# Tuning a minibinder against a Roadblock/LAMTOR2 domain

Our target was a Roadblock/LAMTOR2 domain-containing protein from Pseudonocardiaceae.

Target sequence: MLDYDALSTELRKLRDNVAGVTDTIIAAVDGIPIIADSAETIDPAKISALAAADLGIARQAAEVIGLGTLNQTVVFSSRGYMAVYAIGRMALMVVLGDKGLNVGRLLHESRPVIERISSILTS

Starting binder: SREEEKIKRLRRKAEIFKDPDDPDLLYIALFAAVDNYAYVNPDPEEARRLRAEARRIFREARREFRR

Computed backbone of the complex, before any changes:
């Protein structure tokens, strides 16, 4: 049984701690959403599917090059960002941000959040 | 079974991506899921069967998009 309240709390904390975060989603590795903290205009199912594909390609790239285990991949675009984080082998987190997103801050703050989410998903 | 649950989740994607304008997104979603399952637990014969099932699901969904 998943503790959705604990997951929601972690997503809200990340939004509160990192300026520019607009939406967050936790999904299974196959791109099916588990929980989202997102605007109603966001389609978590479509975004999670794209994020899962992005993560899968990035993992293959890391393996082919010899970079070890993928932690994250980030799409930098003219109007914003999509960061995708591996959560163990079975899940992922998507973080959407606007142009004001502090990517460096996100990198720093996301580590403990990923660890806590991983623990919640496996308990 | 484990493989049967994966097939069920693949079919769920066709329910999620019903928009007639999103056939390419459904294709991406199905095959990314199969590839990610193979990453989590490598099983070449399962991956082959799941790719075949993903093709069937995609063909079925495309016929419905034209409705």
């Amino acid at each position: 049984m998943l503790d959705y309240d604990a997951l929601s709390t972690e997503l809200r904390k990340l939004r509160d701690n990192v300026a520019g975060v607009t939406d967050t989603i936790i999904a299974a590795v196959d791109g099916i959403p588990i929980i989202a903290d997102s605007a109603e205009t966001i389609d978590p199912a479509k975004i999670s599917a794209l994020a899962a594909a992005d993560l899968g390609i990035a993992r293959q790239a890391a393996e082919v090059i010899g970079l070890g285990t993928l932690n994250q991949t980030v799409v930098f675009s003219s109007r914003g960002y999509m960061a995708v984080y591996a959560i163990g082998r079975m899940a992922l987190m998507v973080v959407l941000g606007d142009k004001g997103l502090n990517v460096g801050r996100l990198l720093h703050e996301s580590r403990p959040v990923i660890e806590r989410i991983s623990s919640i998903l496996t308990s | 079974s484990r493989e049967e649950e994966k097939i069920k989740r693949l079919r769920r994607k066709a329910e999620i991506f019903k928009d007639p304008d999103d056939p390419d997104l459904l294709y991406i979603a199905l095959f990314a899921a199969v590839d990610n399952y193979a990453y989590v637990n490598p099983d070449p014969e399962e991956a082959r069967r799941l790719r075949a099932e993903a093709r069937r699901i995609f063909r079925e969904a495309r016929r419905e998009f034209r409705r």

Every structure and binding effect you will meet here was predicted by computation, and none was measured.

## 1. D22Q+L25S+A33N

We began with three mutations. The binder's loop residue Asp22 formed a salt bridge with target Lys46. On the binder's second helix, Leu25 lay against target Lys46 and Leu50, and Ala33 against target Asp30.

The predicted verdict was greatly reduced binding, and the starting design remained our reference. No reliable bound arrangement emerged. Losing a charge pair, shrinking a hydrophobic side chain and crowding a small site could each have contributed.

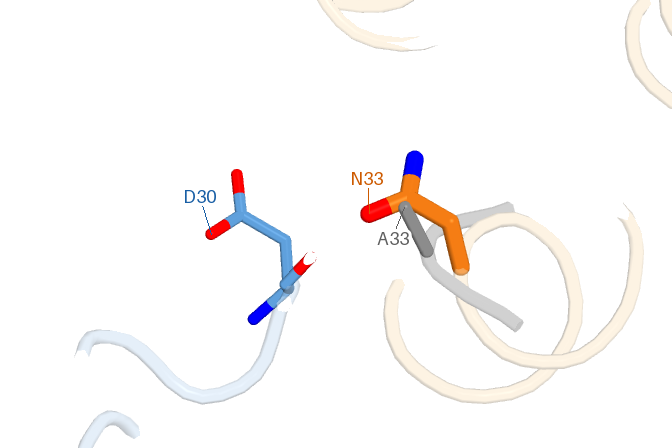
A33N beside target Asp30, with the old side chain in gray, the new one in orange and target residues in blue. The close-ups each come from a single predicted structure, whose polar contacts are dashed; a bond that most other predictions lack is treated as absent in the text.

## 2. K13W+R59D

Lys13, on the binder's first helix, hydrogen-bonded to the backbone of target Asp30. The binder's own Arg59, on its third helix, had no lasting contact with the target.

This pair went down as a predicted improvement and became the reference. Trp13 kept the hydrogen bond and spread across target Gly31, Ile32, Ala45 and Ala49, while Asp59 stayed out of contact. Binder Ile28 also reached target Leu50, although binder Ile16 left target Ala45 and binder Asp19 lost its salt bridge to target Lys46. Covering that nonpolar patch plausibly helped, but we could not separate the two mutations.

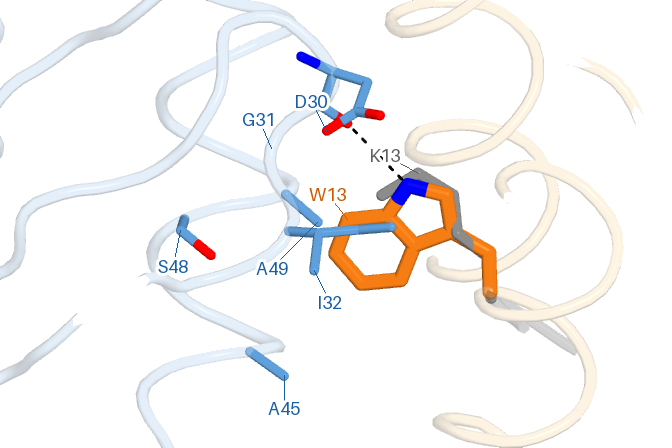
K13W with target Asp30, Gly31, Ile32, Ala45, Ser48 and Ala49.

## 3. R12L+Y39R

Arg12, on the binder's first helix, rested on target Ile32. Tyr39, on the second, leaned against target Arg59.

With the reference as the baseline, these mutations sharply lowered predicted affinity, and we kept neither. The binder had no convincing placement. One suspect was charge: an aromatic ring can lie comfortably along an arginine, whereas another arginine may be repelled.

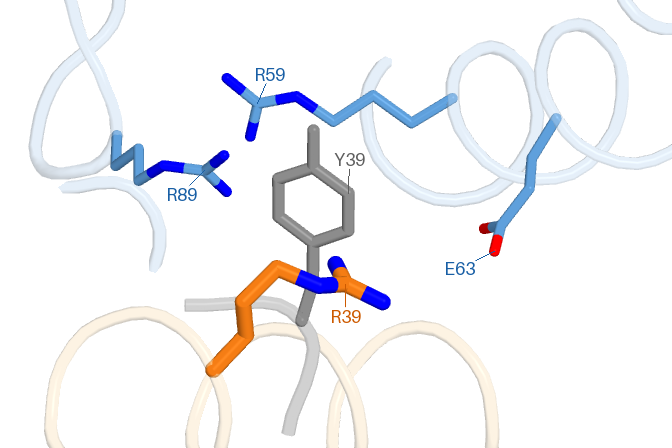
Y39R with target Arg59, Glu63 and Arg89.

## 4. Y27E+Y39R+F65L

Here the replacement of binder Tyr39, the partner of target Arg59, came with mutations at Tyr27 in the second helix and Phe65 in the third. Neither of those touched the target consistently.

If these mutations were made, the prediction said, binding would be severely compromised, so the reference stood. The complex could not be modelled with confidence. Suspicion of Arg39 grew, since it was the only mutation at a contact, though the others might have disturbed the binder's fold.

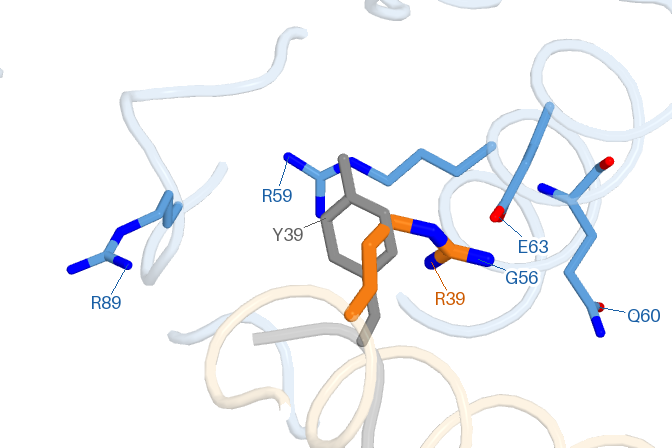
Y39R among target Gly56, Arg59, Gln60, Glu63 and Arg89.

## 5. A32G+Y39R

The binder's Ala32, in the second helix, sat against target Ala53. It became glycine, while binder Tyr39, alongside target Arg59, again became arginine.

Where this pair was introduced, predicted affinity plunged, and it was dropped. There was no trustworthy complex to inspect. Three different backgrounds had now fared alike with Arg39, which suggested a shared cause and told us little about the glycine.

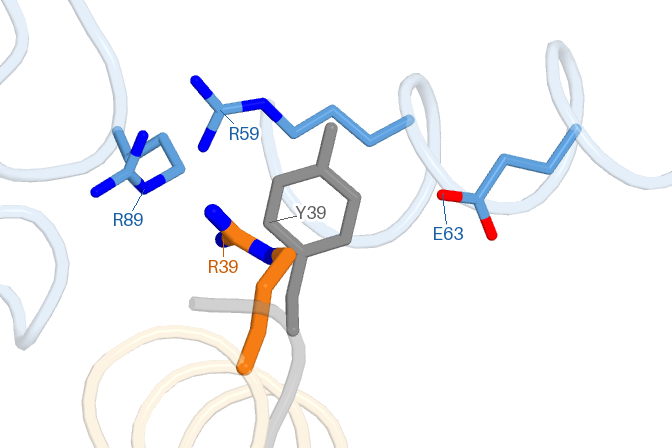
Y39R near target Arg59, Glu63 and Arg89.

## 6. R12I+W13L

Back on the binder's first helix, Arg12 touched target Ile32, and Trp13 covered the patch around it while hydrogen-bonding to the backbone of target Asp30.

The computed verdict was reduced binding, leaving the reference in place. Ile12 and Leu13 both met target Ile32, but the tryptophan's other contacts disappeared. Binder Phe17 lost target Ala45 and binder Ile28 lost target Leu50, while binder Ile16 regained Ala45 and binder Tyr39 picked up target Arg89. With two neighbors changed and contacts shifting both ways, we could not assign the cost to either.

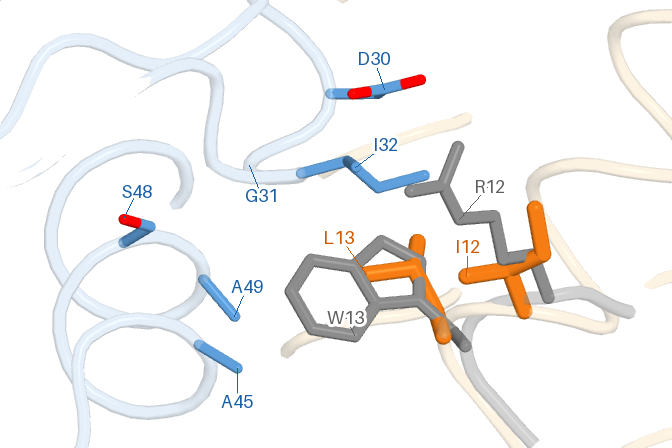
W13L and R12I with target Asp30, Gly31, Ile32, Ala45, Ser48 and Ala49.

## 7. R9I+Y39R

Arg9, on the binder's first helix, did two jobs: it made a salt bridge with target Asp30 and lay along target Ile32. Binder Tyr39 still rested on target Arg59.

We logged a large predicted regression and retained the reference. No dependable binding mode was found. Isoleucine cannot pair with an aspartate's charge, but Arg39 might have explained the result by itself.

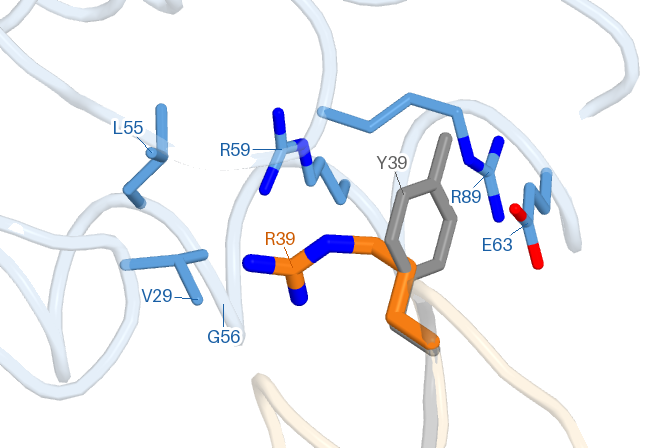
Y39R, overlaid on the reference's pose, with target Val29, Leu55, Gly56, Arg59, Glu63 and Arg89.

## 8. R9H+W13V

This design replaced binder Arg9 and Trp13, both of which engaged target Asp30 and Ile32.

Relative to the reference, predicted affinity fell steeply, and the pair was discarded. The binder's position on the target became uncertain. Histidine is shorter than arginine and usually neutral, so it probably could not sustain the salt bridge. Valine offers little reach and is less suited to a helix.

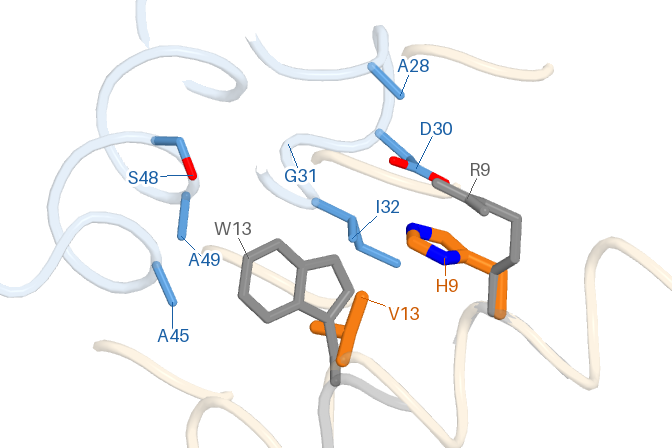
W13V and R9H, overlaid on the reference's pose, with target Ala28, Asp30, Gly31, Ile32, Ala45, Ser48 and Ala49.

## 9. R12E+W13F+F58Y

Binder Arg12 and Trp13 shared target Ile32, with the tryptophan extending to target Ala45 and Ala49. Phe58, in the binder's third helix, made no regular target contact.

Were all three changed, binding would probably suffer badly, so none was carried forward. The modelling settled on no clear complex. Glu12 may have brought unwelcome negative charge near target Asp30, and keeping an aromatic ring at binder position 13 was not enough to compensate for whatever was lost.

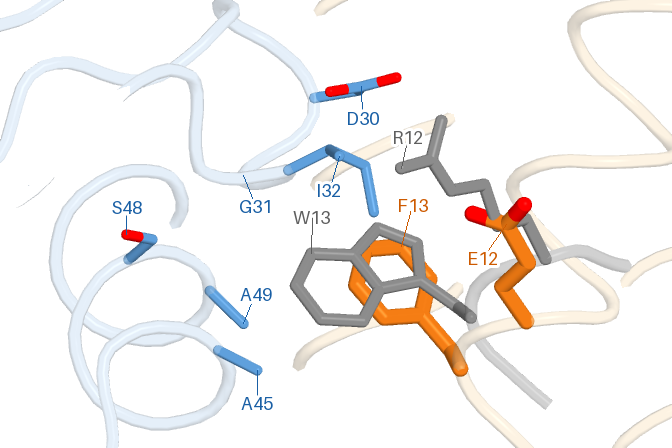
W13F and R12E with target Asp30, Gly31, Ile32, Ala45, Ser48 and Ala49.

## 10. W13L+Y27E+N41Y

Next, binder Trp13, spanning the patch around target Ile32, was changed together with Tyr27, which had no persistent target contact, and the loop residue Asn41, which only grazed target Arg89.

With these mutations, predicted affinity climbed, giving us a new reference. Leu13 touched only target Ile32, Glu27 made no stable contact, and Tyr41 brushed target Met90. Binder Ile16 recovered target Ala45, while binder Ile28 lost target Leu50.

These contacts did not explain the gain. Notice, though, that W13L had appeared in design 6 and Y27E in design 4. Both could evidently belong to a design predicted to bind better, so their earlier company mattered.

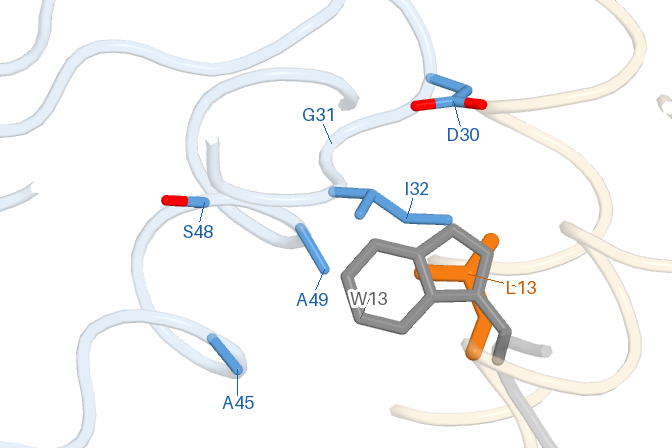
W13L with target Asp30, Gly31, Ile32, Ala45, Ser48 and Ala49.

## 11. R12L+Y39R

The pair from design 3 returned in the new background. Binder Arg12 still touched target Ile32. Binder Tyr39 now lay against both target Arg59 and Arg89, with a backbone hydrogen bond to the latter.

The verdict was a major predicted loss of binding, and the reference held. Once more, no credible docking resulted. An arginine placed beside two target arginines offered a likely explanation, although Y39R was never tested alone.

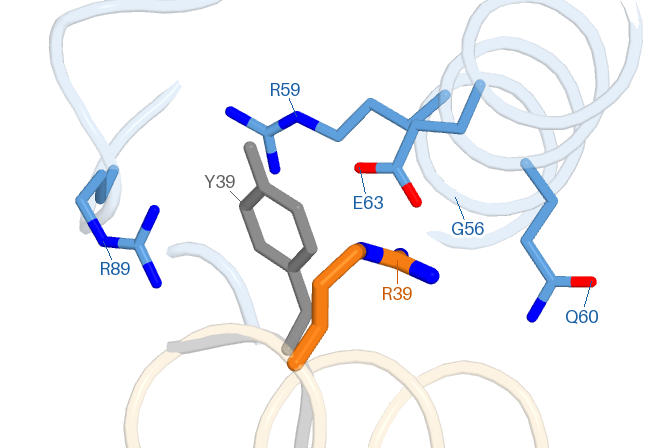
Y39R, overlaid on the reference's pose, with target Gly56, Arg59, Gln60, Glu63 and Arg89.

## 12. F17L+N36M

The binder's loop residue Phe17 contacted target Lys46 and Ala49. Asn36, on its second helix, touched target Val29 and hydrogen-bonded to the backbones of target Val29 and Ala52.

This one registered as a predicted step back and was set aside. Leu17 kept both contacts and added target Ala45, and binder Asp19 came against target Lys46. Met36 still touched target Val29, but both hydrogen bonds were gone. Methionine has no amide to satisfy those backbone groups, which probably outweighed the extra packing.

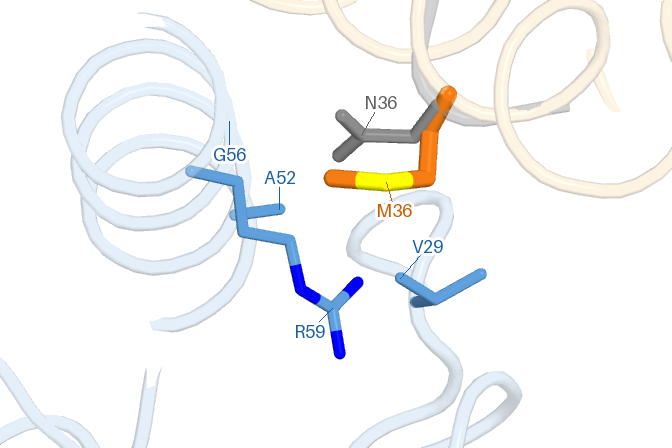
N36M with target Val29, Ala52, Gly56 and Arg59.

## 13. R12E+Y37A

Binder Arg12 lay on target Ile32. Tyr37, in the binder's second helix, both pressed against target Asp30 and hydrogen-bonded to it.

Against the reference, this pair drove predicted affinity far down, and we moved on without it. The bound geometry was unresolved. Alanine supplies neither ring nor hydroxyl, so target Asp30 may have lost a partner just as a like charge arrived nearby.

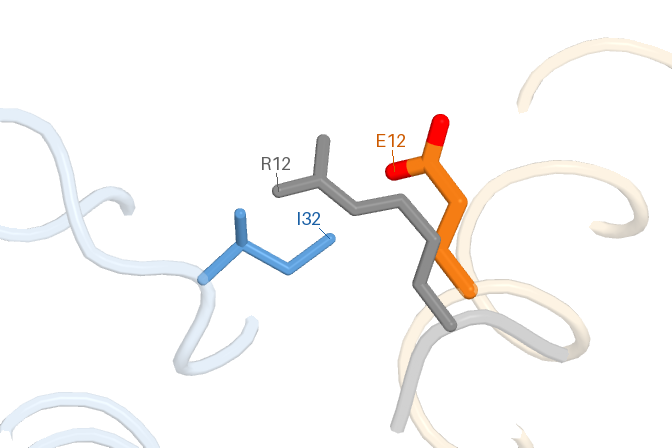
R12E beside target Ile32.

## 14. R9K+I16Q

Both mutations fell on the binder's first helix, where Arg9 paired with target Asp30 and touched target Ile32, and Ile16 met target Ala45.

If both were made, binding would be expected to weaken, so the reference was unchanged. Yet Lys9 preserved the salt bridge and the packing, and Gln16 still reached target Ala45. The contacts alone gave no explanation. Perhaps lysine gripped the carboxylate less well than arginine, or polar glutamine made a poorer neighbor for alanine.

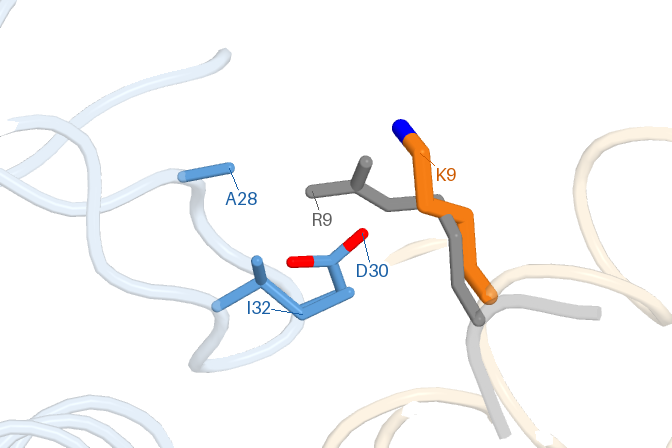
R9K with target Ala28, Asp30 and Ile32.

## 15. R9Y+L13Q+N36K

Three binder contacts changed together: Arg9 at target Asp30 and Ile32, Leu13 at target Ile32, and Asn36 at the backbones of target Val29 and Ala52.

With these in place, modelled affinity dropped dramatically, and none survived into the reference. No well-defined complex remained. Tyrosine removed a positive charge, glutamine made a hydrophobic contact polar, and lysine was unlikely to reproduce asparagine's two hydrogen bonds. Any of these could have mattered.

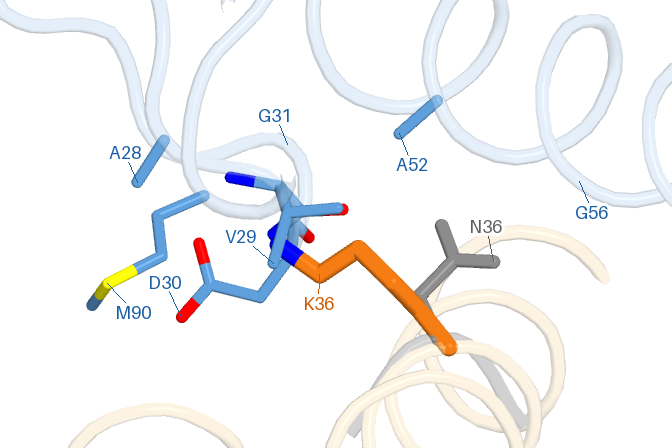
N36K, overlaid on the reference's pose, with target Ala28, Val29, Asp30, Gly31, Ala52, Gly56 and Met90.

## 16. A32G+E46L

Binder Ala32 sat against target Ala53, while Glu46, on the binder's third helix, had no sustained target contact.

The predicted verdict was improved binding, and this design became the reference. Gly32 only skimmed target Ala53, and Leu46 remained out of contact, so no new interaction accounted for the gain. Glycine might have let the helices settle closer, or leucine might have steadied the binder. The result did support Arg39 as the likelier problem in design 5.

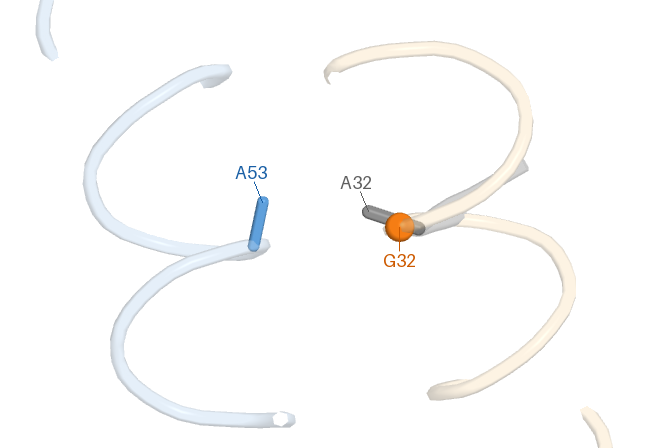
A32G beside target Ala53.

## What this target wants from a binder

Design 16 was the best overall, with a confidently modelled interface and much better predicted binding than the start. It carried K13L+Y27E+A32G+N41Y+E46L+R59D.

Final binder: SREEEKIKRLRRLAEIFKDPDDPDLLEIALFGAVDNYAYVYPDPELARRLRAEARRIFDEARREFRR

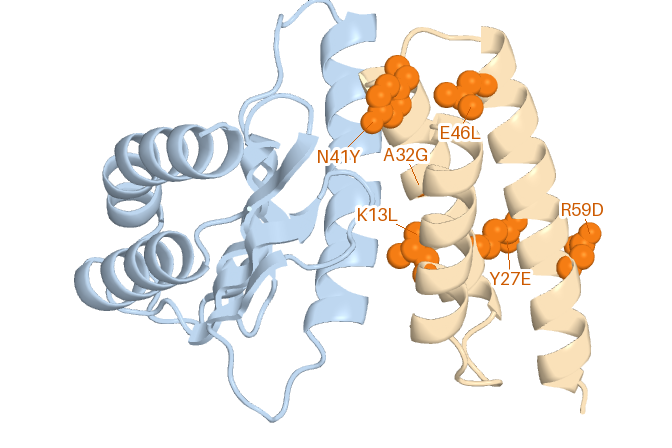
The final complex, with the target in pale blue, the binder in pale orange and side chains that differ from the start as orange spheres.

So what should you take away? The predictions favored surrounding target Asp30 with binder Arg9 for a salt bridge, Tyr37 for a hydrogen bond and a small Ala33 for packing. Over target Ile32, they favored Arg9, Arg12 and a hydrophobic residue at binder position 13, where leucine and tryptophan each featured in an improvement.

Along the target's helix, the preferred design placed hydrophobic Ile16, Phe17 and Leu25 against target Ala45, Lys46, Ala49 and Leu50, with binder Asp22 pairing with that lysine. Binder position 32, facing target Ala53, was small in every design. Binder Asn36 supplied an amide for the backbones of target Val29 and Ala52. Aromatic Tyr39 lay against target Arg59 and Arg89, and Val40 against target Val29 and Met90, with both binder residues making backbone hydrogen bonds to Arg89.

The predictions argued against arginine at binder position 39, against replacing binder Arg9 or Arg12, and against giving up the hydrogen bonds of binder Asn36 and Tyr37. Because mutations always came in groups, these remain inferences, with the repeated pattern at position 39 the best supported.